Improving an antibody against the glycine cleavage system H protein

The target is a bacterial H protein, the small lipoyl carrier of the glycine cleavage system. The site is largely acidic. Its strands contribute V41, F42, E44, G49, D50, L60, E62 and D69, its loops L45, P46, E47, Q48, E56 and Q57, and its helices E86, D87 and P89.

Target sequence: MSTVEKDYQFAPSHEWVKNNNDGTVTIGISNHAQELLGDVVFIELPEQGDEITAGEQFTLVESVKAASDVYAPVSGEIIEINEALEDSPESINQSAFVEGWIVKVKLSEPEQLENLLSYEAYNAGIEE

Starting antibody Fv: VH: QVQLVQSGAEVKKPGSSVKVSCKASGGSSSIRNLGISWVRQAPGQGLEWMGGILPKLGRLNYAQKFQGRVTITADESTSTAYMELSSLRSEDTAVYYCARSRLRRGLSVWGQGTTVTVSS VL: DIQMTQSPSSVSTSVGDRVTITCRASQDVDDKLAWYQQKPGKAPKLLIYDAKKLKSGVPSRFSGSGSGTDFTLTISTLQPEDFATYYCQQYLDIPNTFGGGTKVDIK

The predicted pose of the binder on its target:
């Protein structure tokens, strides 16, 4: 059974971070986040070259139930966006940890990864 | 990158209508996924937001001032948005712009503008 | 509707000067404020979004600050190509209203 997310780190606001081990990370929202949102119908992607700052919103996801900001778990420069989500935002529901990735970011402050939750700590927190 | 190309200049009589087109091309160019706003600028004046459309979400909004006279549409098959302004008056003389509207970023890309002159 | 009051309406200035333009919203617009530059006969161009975020490709001499109701655009060292009219716009609420503009002219 695939459990790629066990190696990811998490923000309490439900964003995940995959460390690519080359000074970059990939970011998306957790399976828990997409369950809370319901069916995702729209995402307003950022642009390549945008800078993001830990704790600040960087994109918007809209579902049939609500619009939700997505917050940056780390600071850096967006080097790639998942353009497929414009036409197929439901990939966030269907494959939150793989196909539902949103951005790839070149880290400006790699030490910020130390502030993120492990998979286990994150899951313990959302059960409460 | 998306580019917006508008239809050419028009001269109209009071009481008539004008329909300005805004063709999106480049990038992921489907008009269905694009928010498009319409903004006008009378000679020597500032910018005035008229309305906007986001077809994928079924969103269509008009500024109160233009409610009842403006119609904004989008045609997915031609990747073109339209703004139609009816019952034209001399004070509707302006340059009309379309712009890519981003919910969290304002108007990121602008068309070149369409001059509409209303004269008797 | 949220009114956007922009000041000054014009400023005469010289290359190399620091220019400050202000924009006040009649209601709290959080950080949902953009700044545009417009040259005569041209469409406006986005400079800054979310009050302080510089659009890619815009020179770093441009900066934005503020939140809520009071916002500022600063040009730290004016260049010849910066003579233009500048507009603020809020995009929290419909209609997405603009300020009245600030014309920056050569002295």
């Amino acid at each position: 059974m695939s459990t790629v997310e066990k190696d990811y780190q998490f923000a309490p606001s439900h964003e995940w971070v995959k460390n690519n081990n080359d000074g970059t990370v990939t970011i998306g929202i957790s399976n828990h986040a997409q369950e809370l949102l319901g069916d995702v119908v729209f995402i307003e992607l950022p642009e390549q070259g945008d800078e993001i700052t830990a704790g600040e919103q960087f994109t918007l996801v809209e579902s049939v139930k609500a619009a939700s900001d997505v917050y940056a778990p780390v600071s850096g420069e967006i080097i790639e966006i998942n353009e497929a989500l414009e036409d197929s935002p439901e990939s966030i529901n269907q494959s939150a940890f793989v196909e539902g990735w949103i951005v790839k970011v070149k880290l400006s402050e790699p030490e910020q990864l130390e502030n993120l939750l492990s998979y286990e700590a994150y899951n313990a927190g959302i059960e409460e | 990158q998306v580019q917006l190309v508008q239809s050419g200049a028009e001269v109209k009589k009071p009481g008539s209508s004008v329909k300005v087109s805004c063709k999106a091309s480049g990038g992921s160019s489907s008009i269905r996924n694009l928010g498009i706003s319409w903004v006008r600028q009378a000679p020597g004046q500032g910018l005035e937001w008229m309305g906007g459309i986001l077809p994928k979400l079924g969103r269509l909004n008009y500024a109160q001032k233009f409610q009842g006279r403006v119609t904004i549409t989008a045609d997915e098959s031609t990747s073109t948005a339209y703004m139609e302004l009816s019952s034209l008056r001399s004070e509707d003389t302006a340059v009309y712009y379309c712009a890519r509207s981003r919910l969290r970023r304002g108007l990121s890309v602008w068309g070149q503008g369409t001059t509409v002159t209303v004269s008797s | 509707d949220i009114q956007m009051t922009q000041s000054p309406s014009s400023v005469s200035t010289s290359v190399g000067d620091r220019v400050t333009i202000t924009c006040r919203a009649s209601q709290d617009v959080d950080d949902k404020l953009a700044w545009y530059q417009q040259k005569p006969g041209k469409a406006p161009k986005l400079l800054i979004y979310d009050a302080k975020k510089l659009k890619s490709g815009v020179p770093s001499r441009f900066s934005g600050s503020g939140s809520g109701t009071d916002f500022t655009l600063t040009i730290s060292t004016l260049q010849p190509e910066d003579f233009a009219t500048y507009y603020c716009q809020q995009y929290l609420d419909i209609p997405n209203t603009f300020g009245g503009g600030t014309k920056v002219d050569i002295k």

Numbering runs sequentially along each chain, and antibody residues are marked VH or VL. All structures and changes in binding described here are computed, and none comes from an experiment.

At the start, VH L54 and L57 in CDR-H2 rest against target F42, with VH L57 also reaching target V41. VH R59, R102, R104 and R105 form salt bridges with target E62, E47, D69 and D50, respectively, and VL K55 also pairs with target E47. Each step mutates the best design so far and is compared with it.

The first step is VH R59N/L103F, and predicted affinity falls sharply. Before, VH R59 pairs with target E62, while VH L103 in CDR-H3 packs against target L60 and hydrogen-bonds through its backbone to target E44. The variant has no reliable pose. The lost charge or the bulkier ring could be responsible, but the two cannot be separated.

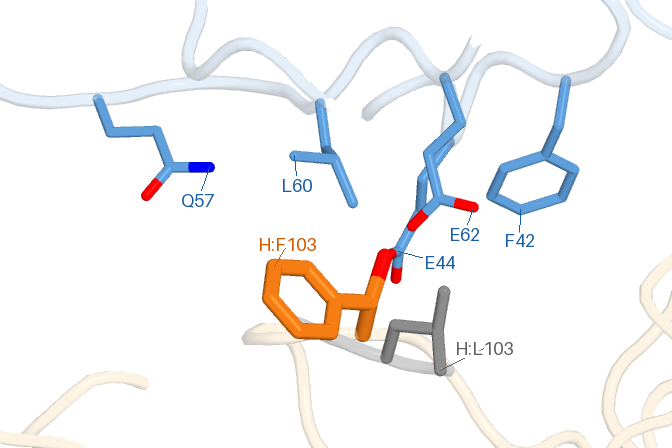
VH L103F near target F42, E44, Q57, L60 and E62, with the old side chain in gray, the new one in orange and target residues in blue. In every panel, a dashed line is a polar contact in that particular model; some don't hold up in repeat predictions, and the text doesn't count them.

With VL K53I, in CDR-L2, the antibody is predicted to bind more weakly. The lysine donates a hydrogen bond to the backbone of target Q57, whereas isoleucine has no side-chain donor and only grazes target E56 and Q57. New contacts elsewhere, including hydrogen bonds from VH R105 to the target F58 backbone and between VL D50 and target Q57, apparently do not compensate.

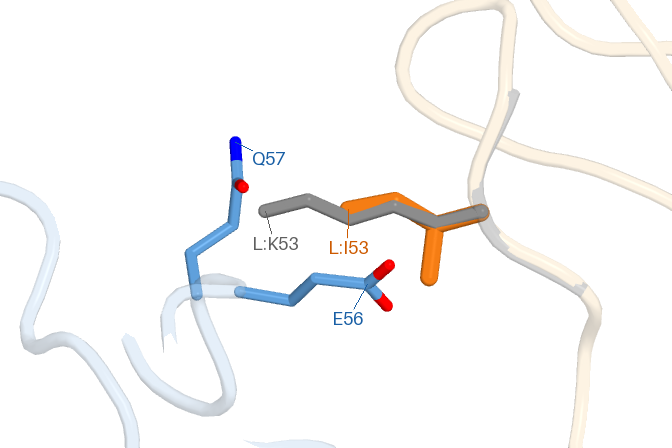
VL K53I beside target E56 and Q57, with the old binder laid onto the new pose.

VL K53N scores below the starting design. Asparagine can donate hydrogen bonds, but here it merely brushes target E56. VH K56 also loses its bond to the backbone of target E86, although VH N33 gains packing on that residue. Together, the two substitutions suggest that this position needs lysine's reach, its charge, or both.

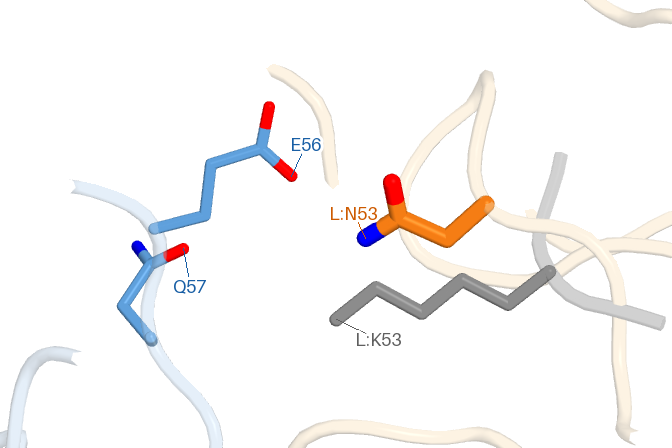
VL K53N with target E56 and Q57.

Next comes VH L54F/L57K, for which computed binding goes down steeply. The two leucines cover the hydrophobic patch at target V41 and F42, and without them no dependable pose emerges. A ring may crowd this patch and a charge may be costly to bury there, though either explanation is an inference.

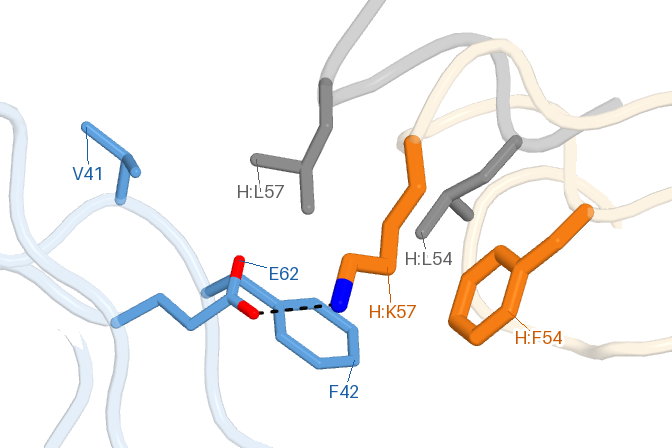
VH L54F/L57K with target V41, F42 and E62.

VH R105H lowers predicted affinity. The arginine's salt bridge to target D50 becomes a hydrogen bond, and the histidine packs against target P46, while neighboring VH R104 loses its packing on target L60. A shorter, mostly neutral side chain is probably a poorer partner for this acidic surface.

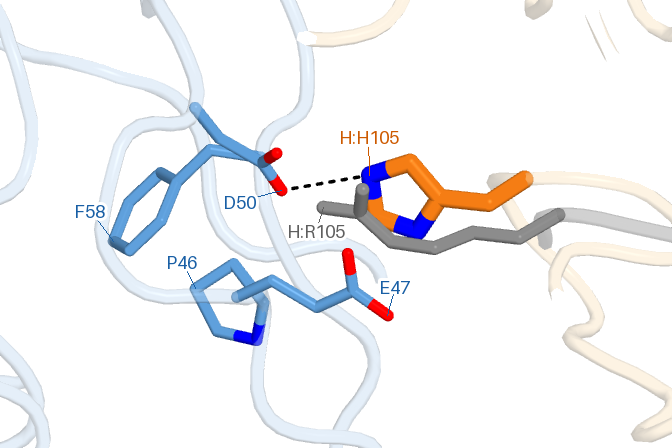
VH R105H among target P46, E47, D50 and F58.

The single mutation VH L57N is predicted to bind far more weakly. Where leucine packs against target V41 and F42, the variant cannot be placed with confidence. Asparagine is close to leucine in size but polar, which suggests that the patch needs a nonpolar partner.

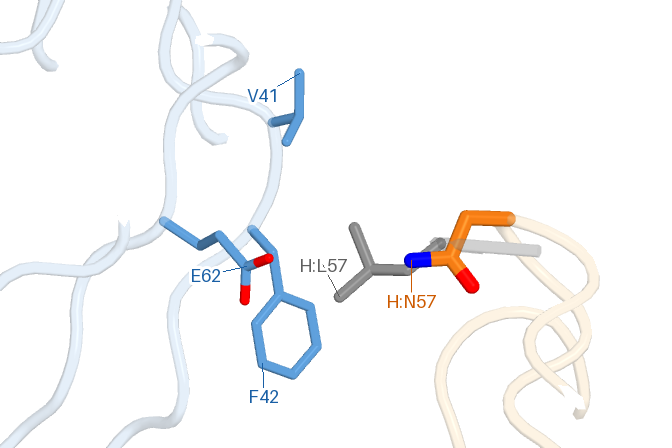
VH L57N with target V41, F42 and E62, the variant laid onto the earlier design's pose.

VH L57F scores far below the starting design. It too leaves the pose uncertain, even though phenylalanine is hydrophobic. Nonpolar character alone thus seems insufficient against target V41 and F42, and leucine's size and branched shape probably matter as well.

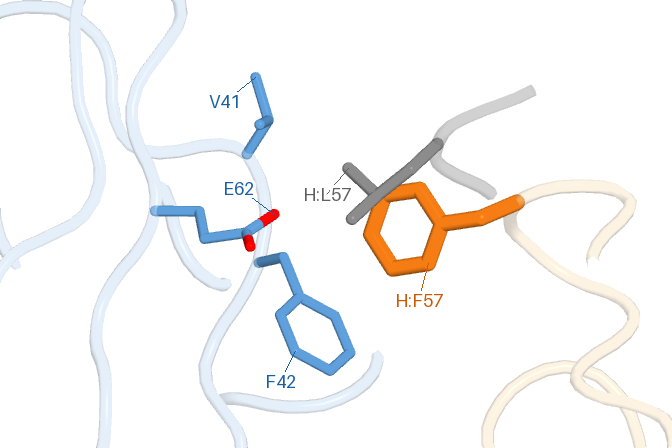
VH L57F with target V41, F42 and E62.

With VH L103Q, predicted affinity rises. Glutamine keeps the backbone hydrogen bond to target E44 and the packing on target L60, and adds a hydrogen bond to target E62. VH N33 also gains packing on target E86. This position lies between nonpolar and acidic groups, and a flexible side chain with a polar tip can plausibly serve both. The mutation is carried forward.

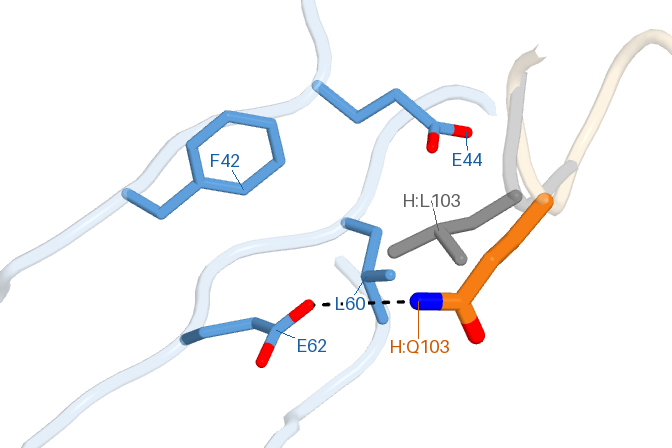
VH L103Q among target F42, E44, L60 and E62.

Combining VH L54I with VL Y49S sends computed binding sharply down. Beforehand, VH L54 packs against target F42 and the framework residue VL Y49 only skims target D50. Afterward there is no trustworthy pose. Isoleucine's earlier branch may spoil the fit, or the tyrosine may be needed to support nearby loops, and this step cannot tell which.

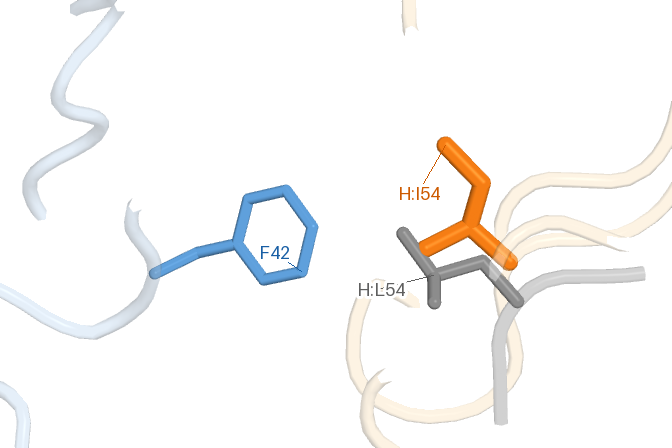
VH L54I next to target F42.

The pair VH R102N and VL K52H scores below the best design so far. At VH 102, asparagine retains packing on target E44 but gives up the packing and salt bridge with target E47. At VL 52, a salt bridge with target E56 becomes a hydrogen bond. The recently gained bond from VH Q103 to target E62 also disappears. With so much changing at once, the cause remains open.

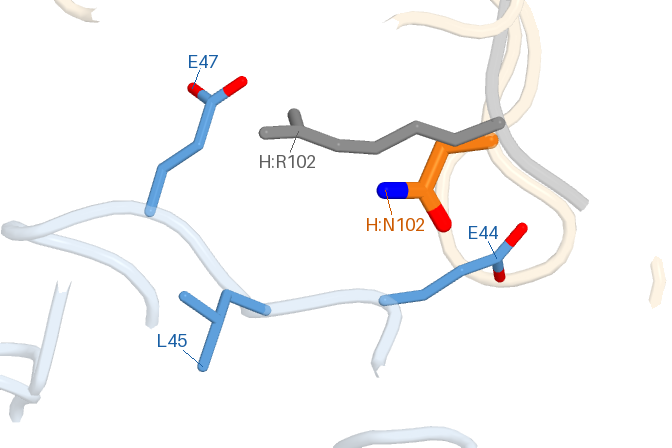
VH R102N with target E44, L45 and E47.

VH R59W is predicted to weaken binding. The salt bridge to target E62 is gone, tryptophan finds no lasting contact in its place, and VH N33 loses its packing on target E86. Both replacements tried at VH 59 remove the charge, and both variants fare worse, consistent with a useful ion pair here.

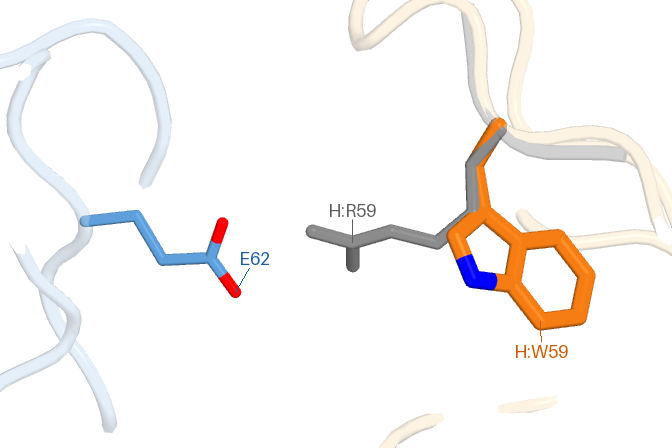
VH R59W and target E62.

For VL K52H/S56N, computed binding goes up. Histidine again replaces the salt bridge to target E56 with a hydrogen bond, and asparagine, like the serine before it, lies only lightly against target G49. These contacts do not explain the gain, and neither mutation can be credited alone. The result does hint that VH R102N was the liability in the earlier pairing. Both VL mutations are kept.

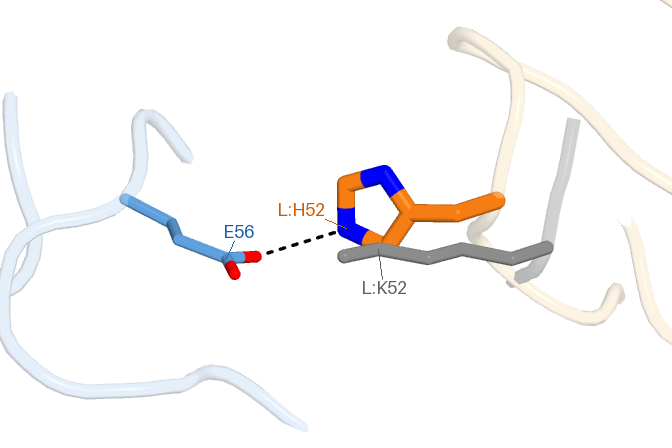
VL K52H beside target E56.

VL K32R, in CDR-L1, is predicted to bind more tightly and joins the best design so far. Neither lysine nor arginine makes a persistent contact with the target, and the only contact change is that VH R102 stops packing against target E47. The charge is the same too, so the improvement has no evident explanation.

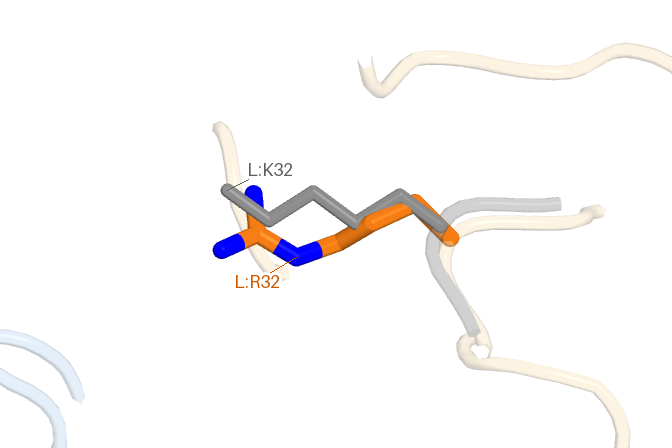
VL K32R, with no target residue close enough to be drawn.

VH R102M leaves predicted affinity about the same and is not adopted. Methionine keeps the packing on target E44 but loses the hydrogen bond to the target L45 backbone and the salt bridge to target E47. Meanwhile VH R104 gains a hydrogen bond to target Q57. The charge at VH 102 therefore looks dispensable in this design. If asparagine did harm earlier, its short, polar side chain is a likelier reason.

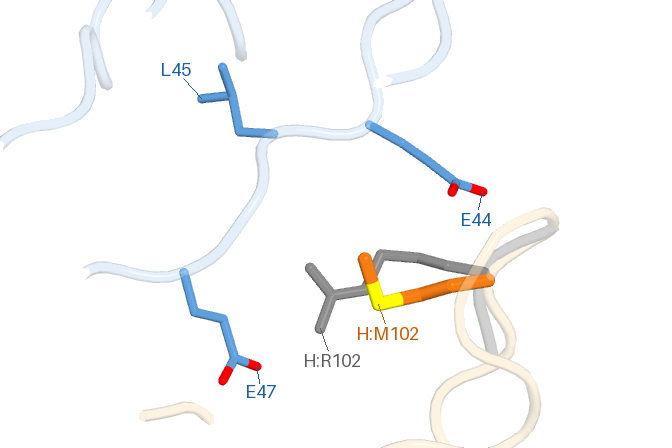
VH R102M with target E44, L45 and E47.

The best design overall carries VH L103Q and VL K32R/K52H/S56N. It scores far above the start, and its interface is predicted with confidence.

Final antibody Fv: VH: QVQLVQSGAEVKKPGSSVKVSCKASGGSSSIRNLGISWVRQAPGQGLEWMGGILPKLGRLNYAQKFQGRVTITADESTSTAYMELSSLRSEDTAVYYCARSRQRRGLSVWGQGTTVTVSS VL: DIQMTQSPSSVSTSVGDRVTITCRASQDVDDRLAWYQQKPGKAPKLLIYDAHKLKNGVPSRFSGSGSGTDFTLTISTLQPEDFATYYCQQYLDIPNTFGGGTKVDIK

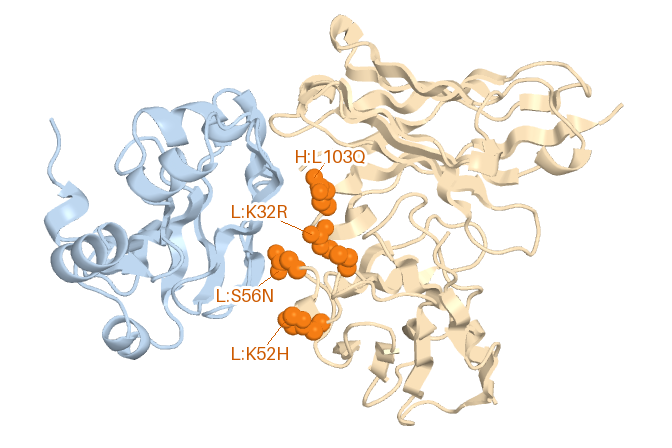
The final complex, with the target in pale blue, the binder in pale orange and side chains that differ from the start as orange spheres.

For this target, the predictions favor a closely fitted hydrophobic contact accompanied by long polar and basic side chains. Target V41 and F42 are best served by leucine at VH 57, with VH L54 alongside, although the latter was never changed alone. The acidic surface favors VH R59 for target E62, VH R105 for target D50 and E47, and glutamine at VH 103 for a further bond to target E62. VL K53 suits the backbone of target Q57. VH R104, paired with target D69, and VH N33 and K56, at the target helix, also carry the modelled interface but remain untested.

Not every salt bridge appears necessary, since VH 102 accepts methionine and VL 52 accepts histidine alongside VL N56. VL R32 is favored without any direct contact. The predictions argue against polar or aromatic replacements at VH 57, and against giving up the long, positive side chains at VH 59, VH 105 and VL 53.